The binding site on this bacterial cysteine methyltransferase posed a mixed chemical problem: its helices and loops presented aromatic rings beside charged and polar groups, so a nanobody had to cover greasy surface without leaving buried polar atoms unpaired. All structures and changes in binding described here came from computation, not experiment.

Target sequence: MEESFFERAWDVVRQIPEGRVASYGQVARLMGAPRCARQVGFAMHASPGVAGGVPCHRVVFADGSLAPGFAFGGPGEQRRMLESEGVRFLPDGRVDMDACAWELGLVE

Starting nanobody, the first parent sequence: QLQLVESGGGLVQAGGSLRLSCTASGSAGEQGWFRQGPGKEREFVAYISVSEPITYYADSVKGRFTISRDNAKNTLYLQMNSLKSEDTAVYYCAALPETSPGDIVWGKGTRVTVSS

Here is the predicted structure of the unmutated complex.
């Protein structure tokens, strides 16, 4: 059976290692749908979350900023989860993408 | 400022039907329905794409619920058939406007109670 767009996005997100992050656009590119970052955003909100094995908290904006409406209680909860995994933050509150961005798909 | 207002919730017996509506104050982009049952976390129910009638449903509601949209009225619908007690929840409509993939907007919710 063919997987839905949501399931394909979740499969890519499952591959993001602990301690790393990926942008919405990076996930879209890796799943072969490079123009679908907004749909990836909706898929993250629709995900079963960490309890369902999808670490959607590891998805951030390309500049390392966190979404204000993220499902885990906003940017504060997402930050706590990422810090517990060893993700570094810059003084302005963005993820240190130079240190923590998932390397797969970056050049695209 | 995008605002979403749900309506159509209520008390219904198991096996019954309800239709929920969600009116948006402006361009809503990607839209869907979520729900939060008693003591549970908010969970996804249904999605409809912004331009095509591409839909996606949670496994628990497939074949029973139908999402649709009337673009002229800027109104999102959820037709719920064959309701079960497990469908008891506050139902939220959600929109992801074109500005950012992380800026989801939630409605205030409408309560659905399914009695046996």
């Amino acid at each position: 059976m063919e997987e839905s767009f949501f399931e394909r996005a979740w499969d890519v997100v499952r591959q993001i290692p602990e301690g790393r992050v990926a942008s919405y656009g990076q996930v879209a590119r890796l799943m072969g749908a490079p123009r679908c970052a907004r749909q990836v955003g909706f898929a993250m909100h629709a995900s079963p979350g960490v309890a369902g094995g999808v670490p959607c908290h590891r998805v951030v904006f390309a500049d390392g900023s966190l979404a204000p409406g993220f499902a885990f209680g906003g940017p504060g909860e997402q930050r706590r989860m990422l810090e517990s995994e060893g993700v570094r933050f810059l003084p302005d509150g963005r993820v240190d993408m130079d240190a923590c961005a998932w390397e797969l798909g970056l050049v695209e | 400022q995008l605002q979403l207002v749900e309506s159509g919730g209520g008390l219904v017996q198991a096996g019954g039907s309800l239709r929920l509506s969600c009116t948006a104050s402006g361009s809503a982009g990607e839209q869907g329905w979520f729900r939060q049952g008693p003591g549970k976390e908010r969970e996804f129910v249904a999605y409809i794409s912004v331009s095509e009638p591409i839909t996606y449903y949670a496994d628990s509601v497939k074949g029973r619920f139908t999402i649709s949209r009337d673009n002229a009225k800027n109104t999102l619908y959820l037709q719920m058939n064959s309701l079960k007690s497990e469908d008891t929840a506050v139902y939220y409509c959600a929109a992801l406007p074109e500005t950012s993939p992380g800026d989801i907007v939630w409605g205030k919710g409408t309560r659905v109670t399914v009695s046996s």

Residues are numbered sequentially along each chain, not by an antibody scheme. They belong to the nanobody unless labelled as the target's.

## Positions 98 and 100

Mutating glutamate 98 to leucine and serine 100 to leucine was predicted to be neutral, and the parent sequence was kept. Residue 98 still only grazed target Arg38, and Leu100 lay against target Phe61 as serine had, so the added hydrophobic bulk found no new partner.

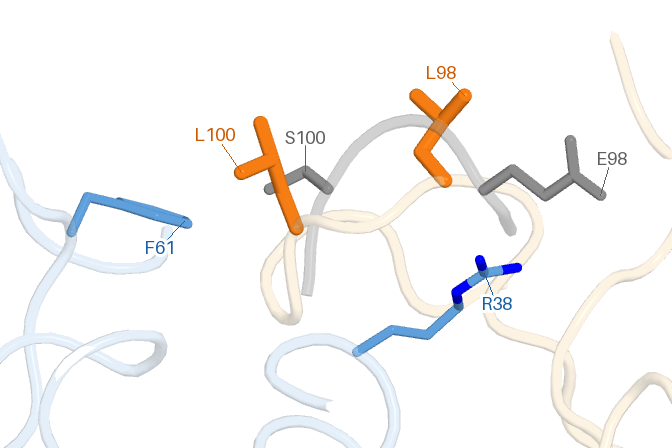
Glutamate 98 to leucine and serine 100 to leucine, with old side chains gray, new ones orange, and target Arg38 and Phe61 blue. The close-ups each come from a single predicted structure, whose polar contacts are dashed; the text goes by what most predictions agree on, which may be fewer bonds.

## Positions 101 and 104

Proline 101 to tyrosine with isoleucine 104 to asparagine gave a predicted loss. Pro101 had rested on target Tyr24 and Phe61, and Ile104 on target His45. The mutant could not be placed reliably, leaving the cause unclear.

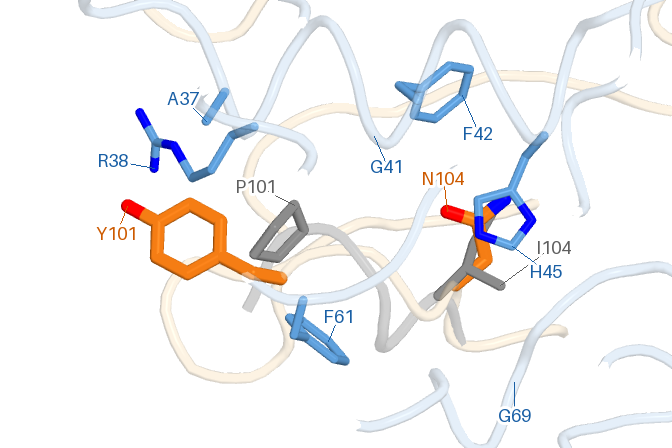
Proline 101 to tyrosine and isoleucine 104 to asparagine, overlaid on the parent's pose near target His45 and Phe61.

## Positions 56 and 102

Tyrosine 56 to glutamate with glycine 102 to alanine was predicted to be beneficial, and this mutant became the parent sequence. Tyr56 had leaned on target Ser4 and Phe6; Glu56 hydrogen-bonded to target Ser4 and the backbone of target Phe5 and Phe6. A carboxylate suits the exposed amides at the start of a helix. Where glycine had made glancing contact, Ala102 nestled against target Tyr24, Phe61 and Ala67, its backbone hydrogen-bonding to target His45. Either mutation could explain the gain.

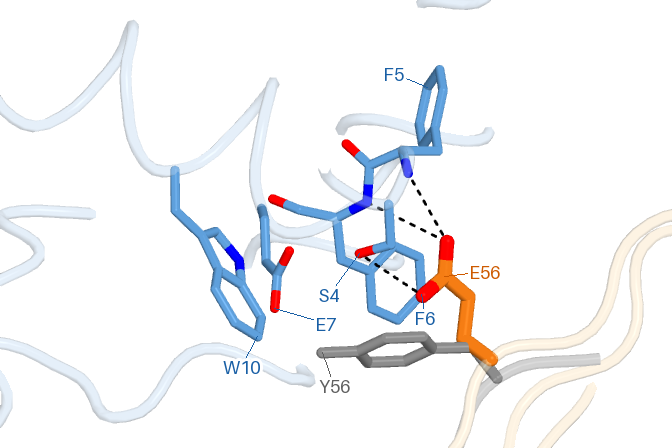
Tyrosine 56 to glutamate beside target Ser4, Phe5 and Phe6.

## Positions 47 and 104

The mutant carrying tyrosine 47 to tryptophan and isoleucine 104 to serine was inferior by the score. Trp47 kept tyrosine's contacts with target Phe6 and Phe42 and reached target Gln39, while Ser104 added a hydrogen bond to target His45. Reduced hydrophobic surface at 104, or a lost backbone hydrogen bond between Glu98 and target Arg38, may have outweighed these additions.

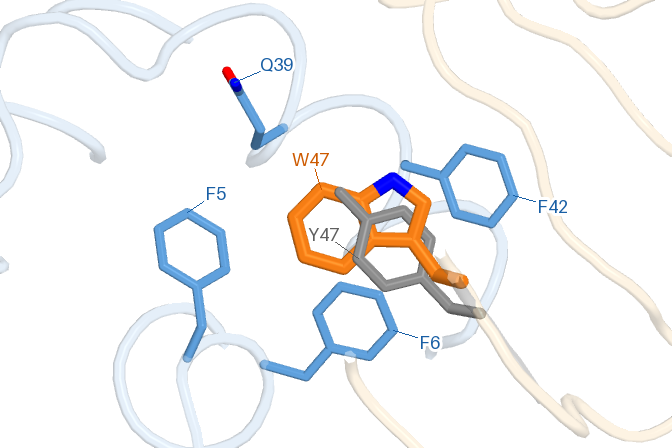
Tyrosine 47 to tryptophan with target Phe6, Gln39 and Phe42.

## Positions 56 and 104

Changing glutamate 56 to tyrosine and isoleucine 104 to alanine was predicted to be harmful. Tyr56 covered target Ser4, Phe5 and Phe6 without glutamate's hydrogen bonds, and Ala104 offered target His45 a smaller surface. Both may have contributed.

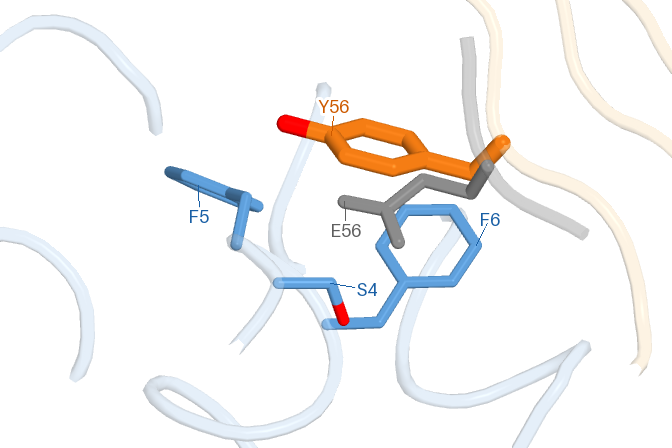
Glutamate 56 to tyrosine near target Ser4, Phe5 and Phe6.

## Positions 32 and 101

Glycine 32 to isoleucine with proline 101 to arginine was predicted to be deleterious. Arg101 left target Tyr24 but formed a salt bridge with target Asp63 and a hydrogen bond to target Ser65. Ile32 reached target Phe42 while Phe34 lost contact with target Phe42 and Ala46, suggesting that the new side chain crowded existing packing.

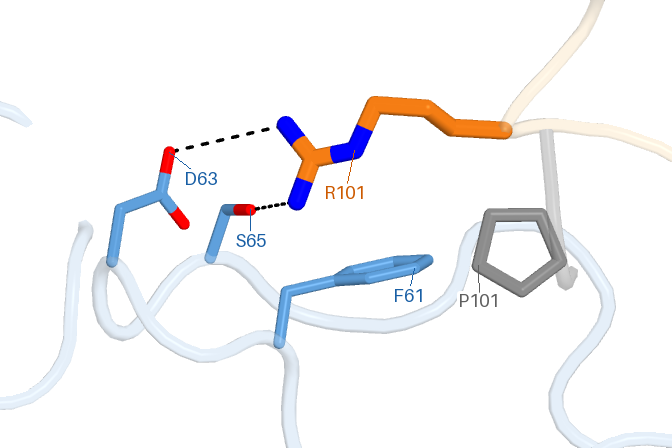
Proline 101 to arginine near target Phe61, Asp63 and Ser65, with the parent overlaid on the new pose.

## Positions 30 and 104

Glutamate 30 to aspartate and isoleucine 104 to glutamate together brought a predicted loss. The shorter Asp30 retained target Arg38 but not target Gln39 or Phe42, and residue 104 traded target His45 for target Pro68. The nanobody shifted, costing Glu56 some of its hydrogen bonds.

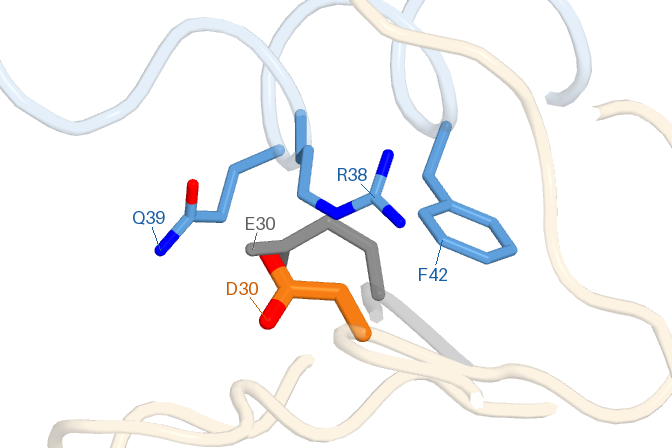
Glutamate 30 to aspartate near target Arg38, Gln39 and Phe42, with the parent superimposed on the new pose.

## Positions 94 and 98

Alanine 94 to phenylalanine with glutamate 98 to glutamine produced a large predicted loss. Ala94 had just brushed target Phe42, and Glu98 had engaged target Arg38. A ring may not have fitted at 94, but no dependable pose emerged to support this.

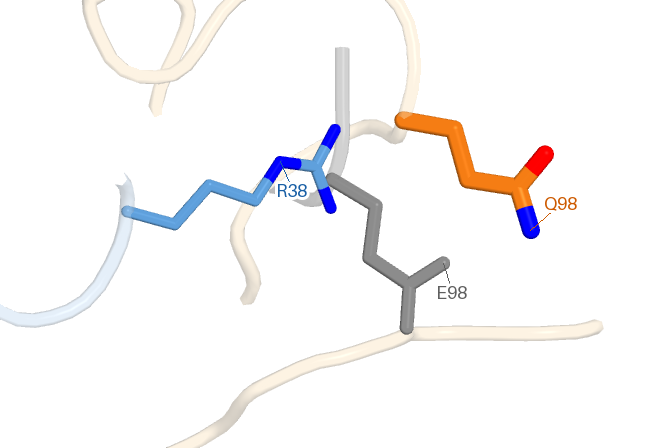
Glutamate 98 to glutamine beside target Arg38.

## Positions 47 and 98

With tyrosine 47 to isoleucine and glutamate 98 to tyrosine, the mutant was inferior by the score. Ile47 still met target Phe6 and Phe42, and Tyr98 kept the backbone hydrogen bond to target Arg38 but no longer packed against it. Losing the ring at 47 or the charge at 98 may have mattered.

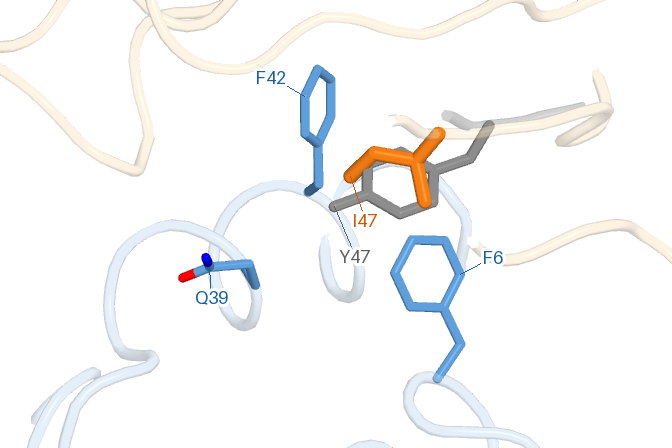
Tyrosine 47 to isoleucine with target Phe6, Gln39 and Phe42.

## Positions 96 and 98

Leucine 96 to lysine plus glutamate 98 to aspartate was predicted to be harmful. Lys96 took leucine's place against target Gly41 and Phe42, probably a poor environment for a charge. Asp98 lacked the backbone hydrogen bond to target Arg38, and Ala102 came away from target Tyr24 and Phe61.

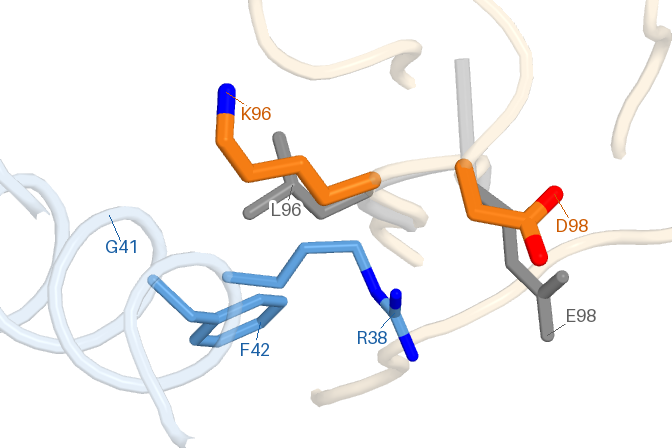
Leucine 96 to lysine and glutamate 98 to aspartate near target Arg38, Gly41 and Phe42.

## Positions 56 and 104 again

Glutamate 56 to tyrosine, now with isoleucine 104 to leucine, was predicted to be harmless but no improvement, so the parent sequence stood. Tyr56 exchanged glutamate's hydrogen bonds for bonding to target Glu7, while Leu104 touched target Phe42 as well as target His45. Since the same tyrosine had fared worse with Ala104, leucine appeared preferable to alanine there.

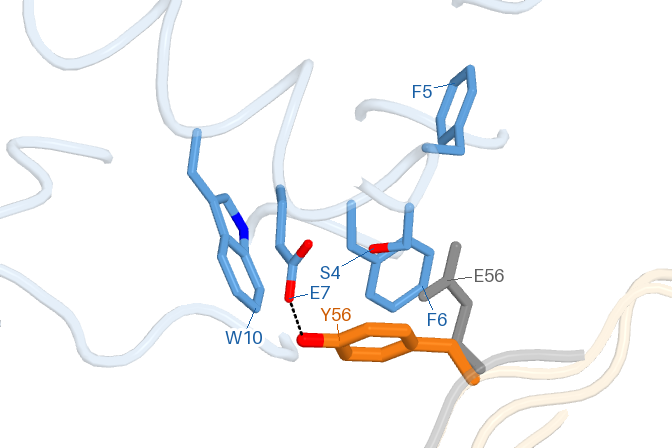
Glutamate 56 to tyrosine among target Ser4, Phe6, Glu7 and Trp10.

## Positions 101 and 104 again

Proline 101 to isoleucine with isoleucine 104 to leucine yielded a predicted gain, and both mutations entered the parent sequence. Ile101 preserved proline's contacts with target Tyr24 and Phe61, Leu104 again spanned target Phe42 and His45, and the backbone of Ser100 gained a hydrogen bond to target Arg38 as that of Glu98 lost its own. The new aliphatic shapes plausibly fitted these rings better, though neither was tested alone.

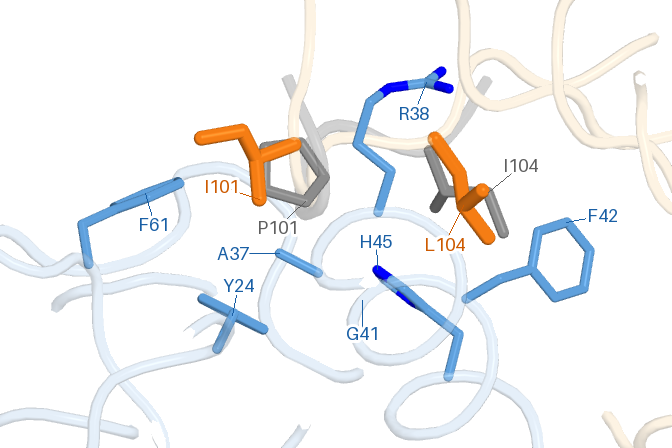
Proline 101 to isoleucine and isoleucine 104 to leucine with target Tyr24, Phe42, His45 and Phe61.

## Positions 30 and 104 again

Glutamate 30 to histidine with leucine 104 to tyrosine was predicted to be strongly deleterious. His30 forfeited glutamate's salt bridge with target Arg38. Tyr104 hydrogen-bonded to the backbone of target Gly41 and Phe42, but its bulk may have disturbed the binding loop: backbone hydrogen bonds from Leu96 and Pro97 to target Arg38, and from Ala102 to target His45, disappeared.

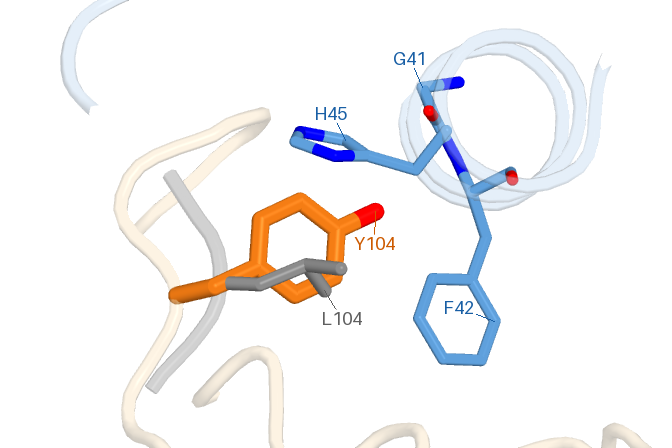
Leucine 104 to tyrosine beside target Gly41, Phe42 and His45.

## Positions 102 and 104

Alanine 102 to glycine and leucine 104 to phenylalanine left the mutant inferior by the score. Gly102 kept the backbone hydrogen bond to target His45 but lost the packing against target Tyr24 and Phe61. Phe104 had the same partners as leucine, making the missing methyl a plausible, unproven cause.

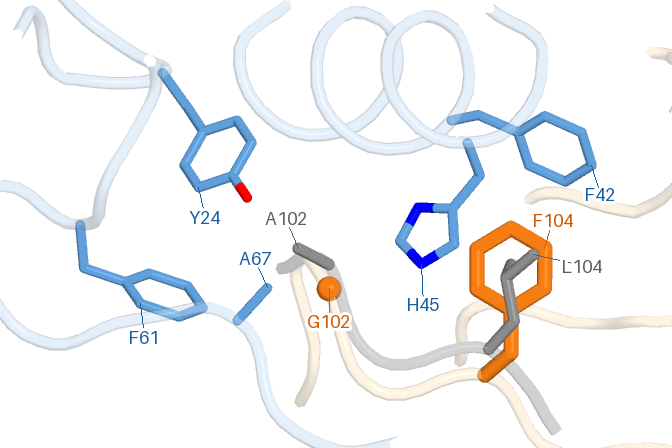
Alanine 102 to glycine and leucine 104 to phenylalanine near target Tyr24, Phe42, His45 and Phe61.

## Positions 29 and 99

Glycine 29 to aspartate with threonine 99 to serine was predicted to be helpful, giving a new parent sequence. Gly29 had scarcely reached target Arg38, whereas Asp29 formed a salt bridge with it. Glu30 and Ser51 also gained hydrogen bonds to target Gln39. Ser99 only skimmed the arginine, so the charge pair seemed the likelier contributor.

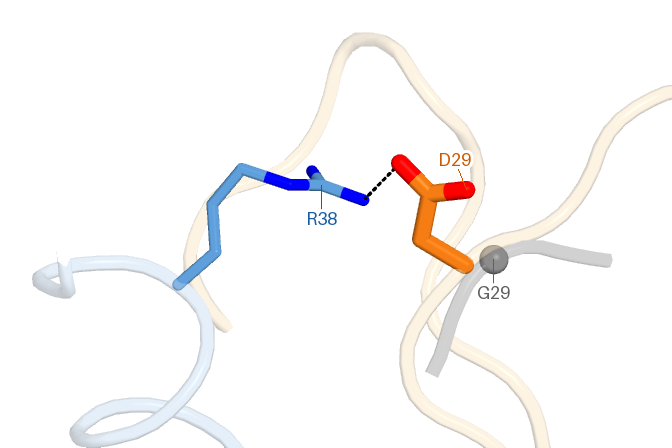
Glycine 29 to aspartate beside target Arg38.

## Positions 32 and 99

Mutating glycine 32 to serine and serine 99 to aspartate led to a large predicted loss. Ser32 pressed on target Phe42, which glycine had only grazed, while Asp99 remained at the fringe of target Arg38. The contacts did not explain so large a drop, although the earlier Ile32 mutant also hinted at little room at 32.

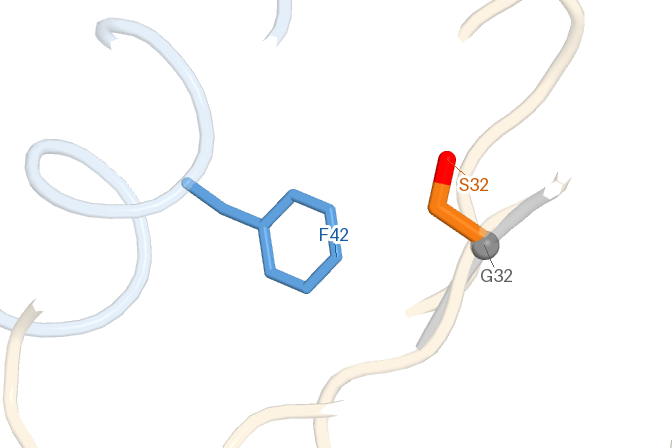
Glycine 32 to serine beside target Phe42.

## What the target favored

The best design, far superior to the start by the score, combined Asp29, Glu56, Ser99, Ile101, Ala102 and Leu104.

Final sequence: QLQLVESGGGLVQAGGSLRLSCTASGSADEQGWFRQGPGKEREFVAYISVSEPITEYADSVKGRFTISRDNAKNTLYLQMNSLKSEDTAVYYCAALPESSIADLVWGKGTRVTVSS

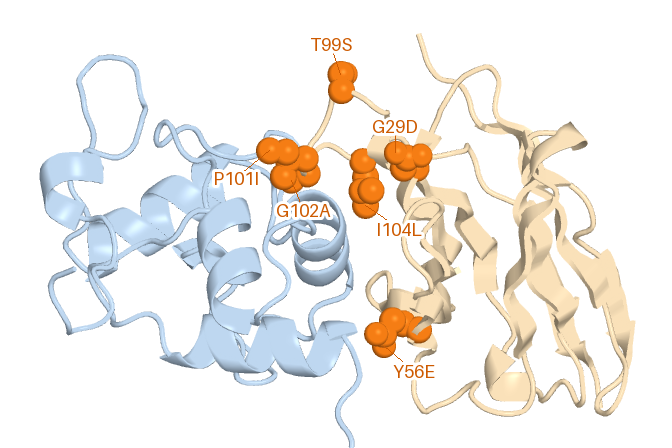
The final complex, with the target pale blue, the nanobody pale orange and side chains differing from the start as orange spheres.

The predictions favored hydrophobic cover for the target's rings. Aromatic Phe34, Phe44 and Tyr47 covered the patch around target Phe6 and Phe42, aliphatic Ile101 and small Ala102 met target Tyr24 and Phe61, and Leu104 bridged target Phe42 and His45. Acidic side chains suited the polar groups: Glu56 at the helix start by target Ser4, and Asp29 and Glu30 at target Arg38 and Gln39. The backbone of Pro97, Glu98 and Ser100 also held that arginine.

Because mutations came in pairs, the warnings were less certain. The predictions disfavored mutants with a side chain at 32, a ring at 94, a charge at 96, replacements for Glu30 or Tyr47, tyrosine or arginine at 101, or small, polar or aromatic residues at 104. New hydrogen bonds often failed to bring a predicted gain when established contacts were lost.